Fitting a helical minibinder to a domain of glutamate decarboxylase

This site mixes several kinds of chemistry in a small space. Aromatic rings sit near acidic side chains, and a helix runs beside strands whose backbone offers hydrogen bonds. A binder has to cover the greasy parts while finding partners for any polar groups it buries. The target is a protein from Bacillota annotated as glutamate decarboxylase, and the sequence here may be just one domain of it.

Target sequence: MWTVIYVSQSIETAKKLIDVLLTNKVISKLRRTNNCNGNESSCYEVLVPSTELETAQDLIFENELF

Starting minibinder: GKKKREKKFLLKILNFFEEMFETMSDGNFPATKRTFEFQFKKAIERFADLKEYHAYFSKLWALAEKLFESSDWKKERIDVIEFIEKLKKEIEQ

Computed backbone of the complex, before any changes:
Amino acid sequence: MWTVIYVSQSIETAKKLIDVLLTNKVISKLRRTNNCNGNESSCYEVLVPSTELETAQDLIFENELF
Amino acid sequence: GKKKREKKFLLKILNFFEEMFETMSDGNFPATKRTFEFQFKKAIERFADLKEYHAYFSKLWALAEKLFESSDWKKERIDVIEFIEKLKKEIEQ
């Protein structure tokens, strides 16, 4: 099951996370949604398999992807 | 100094939490809860030496948990976002 672990209005920050996940052999998906915050802007969601959730969350913190 | 760098990192994490609550939806609600709780627990451990903000951390946790347990998360989200802004201003002083 694919689970959202990261949401950002910046595609650049989402891409940084995807690169870190790839380097650490965690597969991921990028998904764009419309009407982010009720606005016309897009939100970019990064999804990982549920089995990788804790690994991905640790990588976010360790790499300061905030 | 070291504390100045720690405060900058804490501010980045708080900005991340604020955006996460701003972009909440019924569809991403379970993921938002899991991500916030995981990252928040790591943050309080990481910033344990910033004792002046411990009461703020406790309040932020309580507000977020109230939101996650609420039948009206859209209403409760306002309190969480406003508190995050208050904490950020306190750190920036």

The binder has 93 residues and meets the target mainly through its first two helices. Each design makes one mutation in the parent sequence, meaning the best one so far, and is compared with it. All structures and binding effects are computed rather than measured, so they may be mistaken.

1. F9L is predicted to be neutral. The phenylalanine, in the binder's first helix, lies against target F61, E64 and F66, while leucine reaches only E64. Binder F16 picks up target I60, which may offset the lost aromatic contacts. The parent sequence stays as it is.

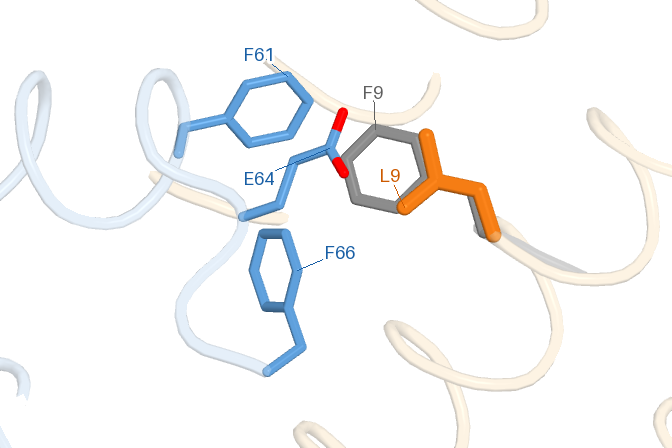
F9L beside target F61, E64 and F66, with the old side chain in gray, the new one in orange and target residues in blue. Dashes in these pictures mark polar contacts in a single prediction; some don't hold up in repeat predictions, and the text doesn't count them.

2. T35D is expected to be a far weaker binder and is dropped. In the binder's second helix, T35 hydrogen bonds to the backbone of target I5 and to target Q57, which it also rests against. The aspartate variant has no reliable modelled position on the target. Plausibly, a carboxylate is costly to bury and cannot donate a hydrogen bond as the hydroxyl can.

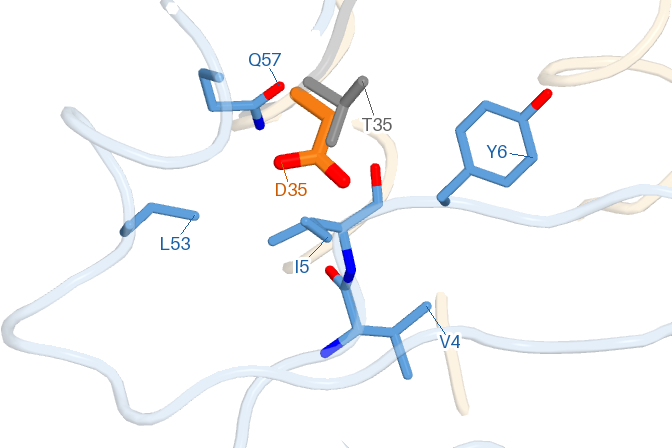
T35D laid onto the earlier design's pose, with target V4, I5, Y6, L53 and Q57.

3. F16Y ranks worse, so it is set aside. Either ring at this first-helix position sits against target Y6 and F66, although binder Q39 loses touch with F66 in the variant. The added hydroxyl finds no hydrogen bond on the target and may crowd the spot.

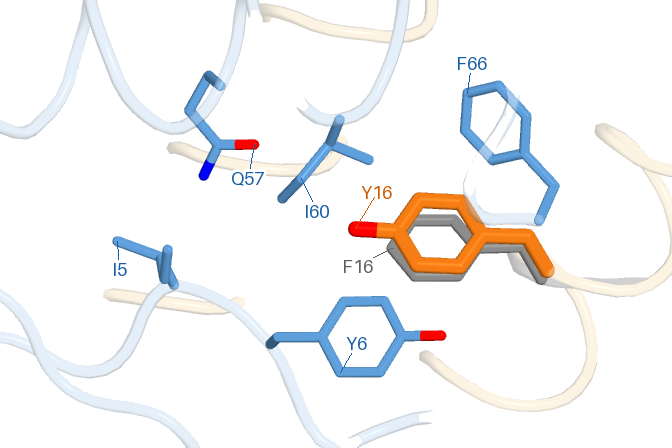
F16Y among target I5, Y6, Q57, I60 and F66.

4. T35A is predicted to be deleterious and is not kept. Alanine gives up the hydrogen bonds to target I5 and Q57 and only grazes Q57, while binder Q39 slips off target F66. Together with the aspartate result, this suggests that the position wants a small, uncharged hydrogen-bonding group.

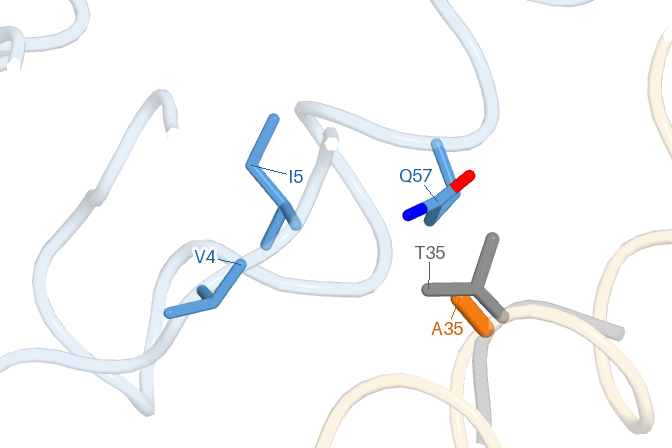
T35A near target V4, I5 and Q57.

5. F38I is predicted to be harmless, with no gain to justify replacing the parent sequence. The ring on the binder's second helix spans target E54, Q57 and D58, whereas isoleucine touches only Q57. A plain hydrocarbon ring apparently earns little from lying against those acidic residues.

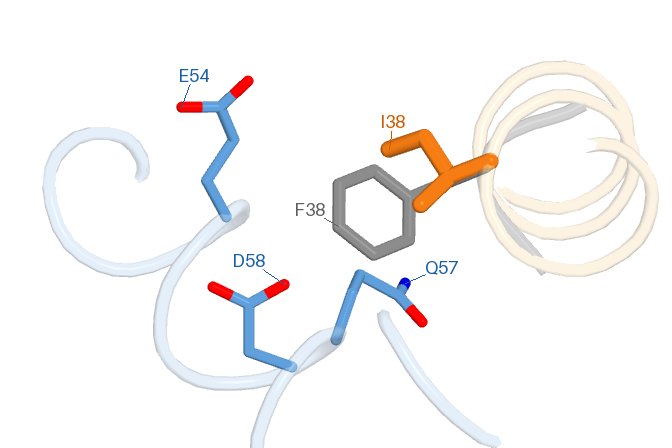
F38I facing target E54, Q57 and D58.

6. E19S ranks about the same, and the parent sequence keeps its glutamate. E19 reaches from the first helix to touch target S8 and hydrogen bond to the backbone of Q9. The shorter serine makes no lasting target contact. That hydrogen bond may be worth little more than one to water.

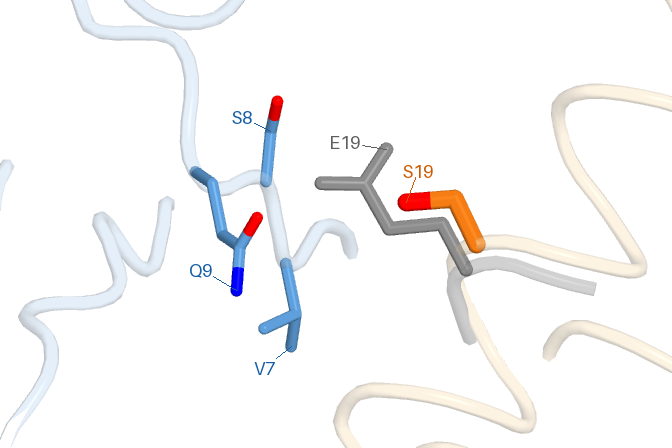
E19S next to target V7, S8 and Q9.

7. F16I is predicted to bind far worse and is discarded. Where phenylalanine meets target Y6 and F66, there are no new contacts to compare, because the variant cannot be placed with confidence. Isoleucine branches close to the backbone, and that shape may fit poorly here.

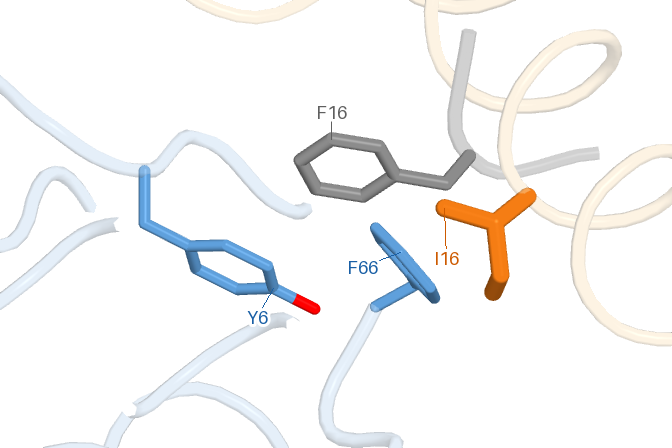
F16I with target Y6 and F66.

8. K42I ranks far worse and goes no further. The lysine, on the binder's second helix, forms a salt bridge with target D58 and lies against F61. The variant yields no trustworthy complex. Lysine probably suits this spot because it offers both a greasy stem for the ring and a positive tip for the acid, while isoleucine has neither the reach nor the charge.

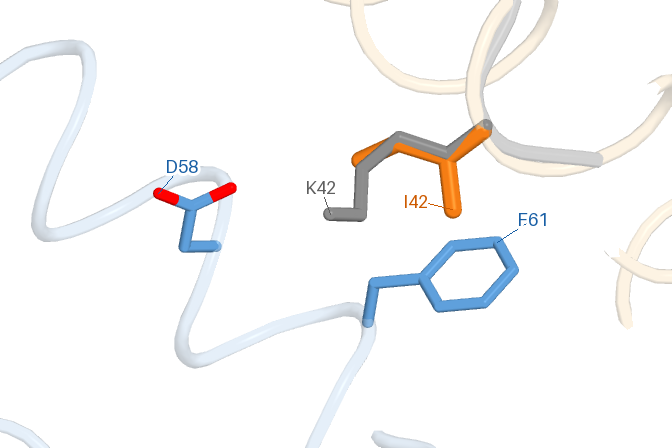
K42I superimposed on the earlier design's pose, with target D58 and F61.

9. E22Y makes no appreciable difference to predicted binding and is not adopted. E22, late in the first helix, only brushes target N37. Y22 leans on target Q9 and forms a backbone hydrogen bond with N37, and binder R77 also bonds to N37. Extra contacts along this polar loop region evidently need not bring a benefit.

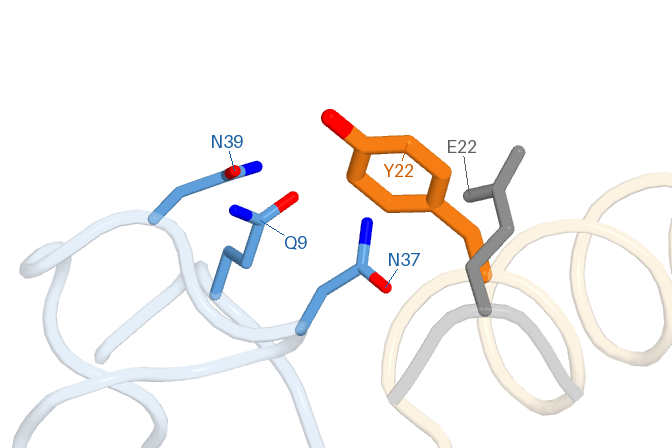
E22Y beside target Q9, N37 and N39.

10. Q39N is expected to be a weaker binder, so the glutamine stays. From the second helix, Q39 hydrogen bonds to both the backbone and side chain of target Q57 and contacts F61 and F66. Asparagine retains only F66. Its amide sits one methylene closer to the helix, probably too far from Q57.

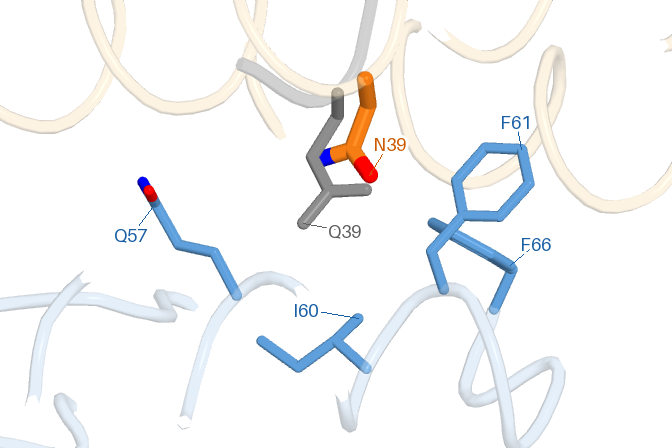
Q39N with target Q57, I60, F61 and F66.

11. F16G is predicted to be beneficial and becomes the parent sequence. Glycine leaves target Y6 and hardly reaches F66, which binder F9 also releases. In exchange, binder K12 settles against target E64 and hydrogen bonds to its backbone. Since tyrosine and isoleucine both fare worse than phenylalanine, one reading is that this spot is cramped and removing the side chain lets the helix seat differently. The contacts alone do not settle it.

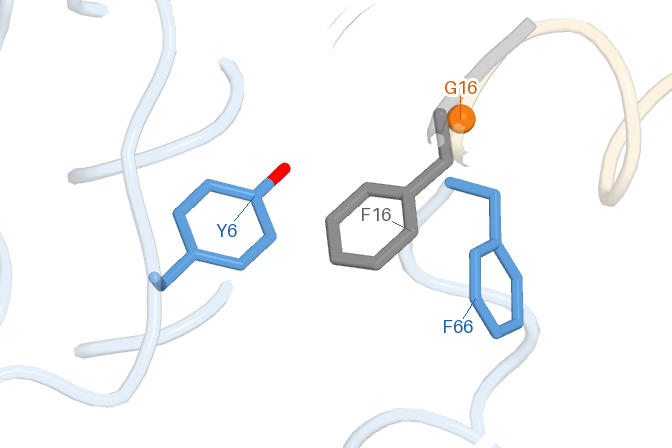
F16G opposite target Y6 and F66.

12. T23I ranks better and joins F16G in the parent sequence. At the end of the binder's first helix, threonine touches target V7, Q9, C36 and C43. Isoleucine keeps these and adds S8. A larger, wholly nonpolar side chain likely makes a better match for the valine and cysteines.

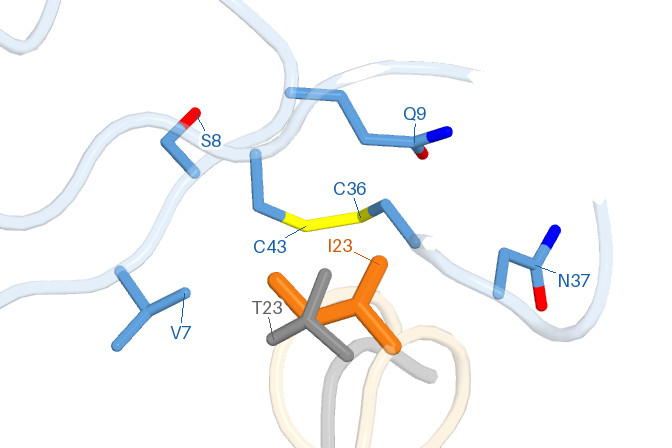
T23I amid target V7, S8, Q9, C36, N37 and C43.

13. Q39L is predicted to be very harmful and is rejected. Leucine keeps target F61 and F66 and adds I60, but it cannot form glutamine's hydrogen bonds to target Q57. Binder T35 loses its bond to Q57 as well. As with asparagine, the likely cost is a broken polar network, for which extra hydrophobic contact does not compensate.

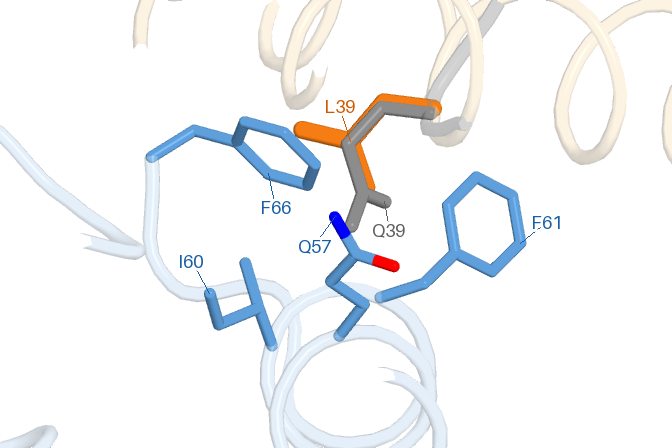
F61, F66, I60 and Q57 of the target around Q39L.

14. F9I is expected to bind far more weakly, leaving the parent sequence unchanged. Isoleucine loses the aromatic contact with target F61 and holds only E64. Leucine does the same at no predicted cost, so the contacts do not explain the gap. Isoleucine's branching could matter, as could the two mutations acquired since design 1.

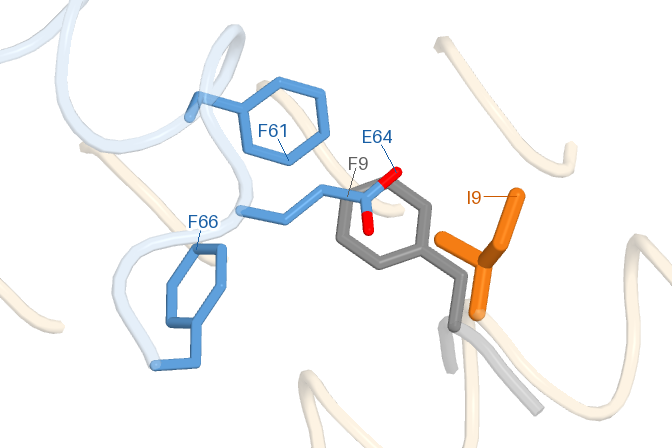
F9I alongside target F61, E64 and F66.

15. A31G ranks far worse and is left behind. The alanine methyl, early in the binder's second helix, rests on target V4, and glycine scarcely touches it. The loss may come from an unfilled gap, from glycine's tendency to loosen a helix, or from both.

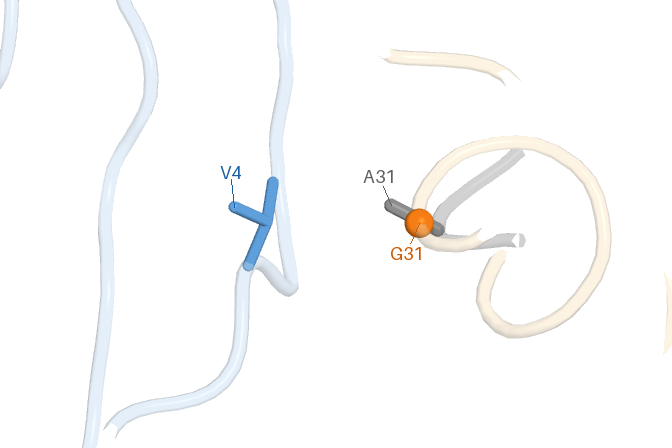
A31G across from target V4.

16. F38Y is predicted to be helpful and is carried forward. The ring still covers target E54, Q57 and D58, and its new hydroxyl hydrogen bonds to D58. That may supply what phenylalanine and isoleucine both lack on this acidic surface. Other shifts could contribute: binder I23 gains a backbone hydrogen bond with target N37, and binder S25 engages target N35 and C36, though binder Q39 leaves target F61.

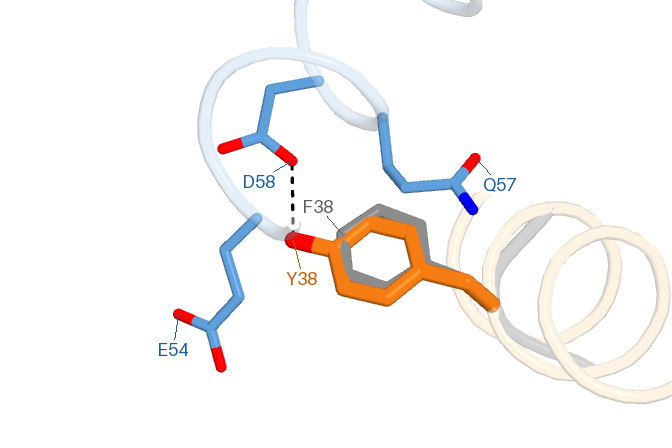
F38Y against target E54, Q57 and D58.

The best design overall combines F16G, T23I and F38Y. It ranks far better than the starting minibinder, and its interface is modelled with confidence.

Final sequence: GKKKREKKFLLKILNGFEEMFEIMSDGNFPATKRTFEYQFKKAIERFADLKEYHAYFSKLWALAEKLFESSDWKKERIDVIEFIEKLKKEIEQ

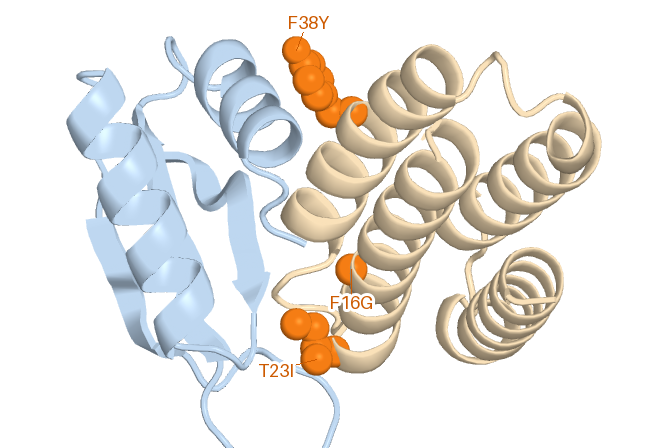
The whole final complex, with the target in pale blue, the binder in pale orange and the side chains that differ from the start as orange spheres.

For this target, the predictions favor a polar center on the binder's second helix. Binder T35 supplies a small hydroxyl for target I5 and Q57, and binder Q39 an amide long enough to reach Q57. Target D58 is best served by a positive charge at binder position 42 and a tyrosine at 38. Around that center, the predictions favor nonpolar groups of the right size: binder A31 against target V4, I23 against target V7, C36 and C43, and F9 against target F61, with leucine tolerated at 9 in the starting sequence. Glycine does best of the residues tried at binder position 16, while 19 and 22 seem indifferent to the changes tested.

The changes to avoid, by the same predictions, are aspartate or alanine at binder position 35, a shortened or purely greasy side chain at 39, glycine at 31, tyrosine at 16, and isoleucine at 9, 16 or 42.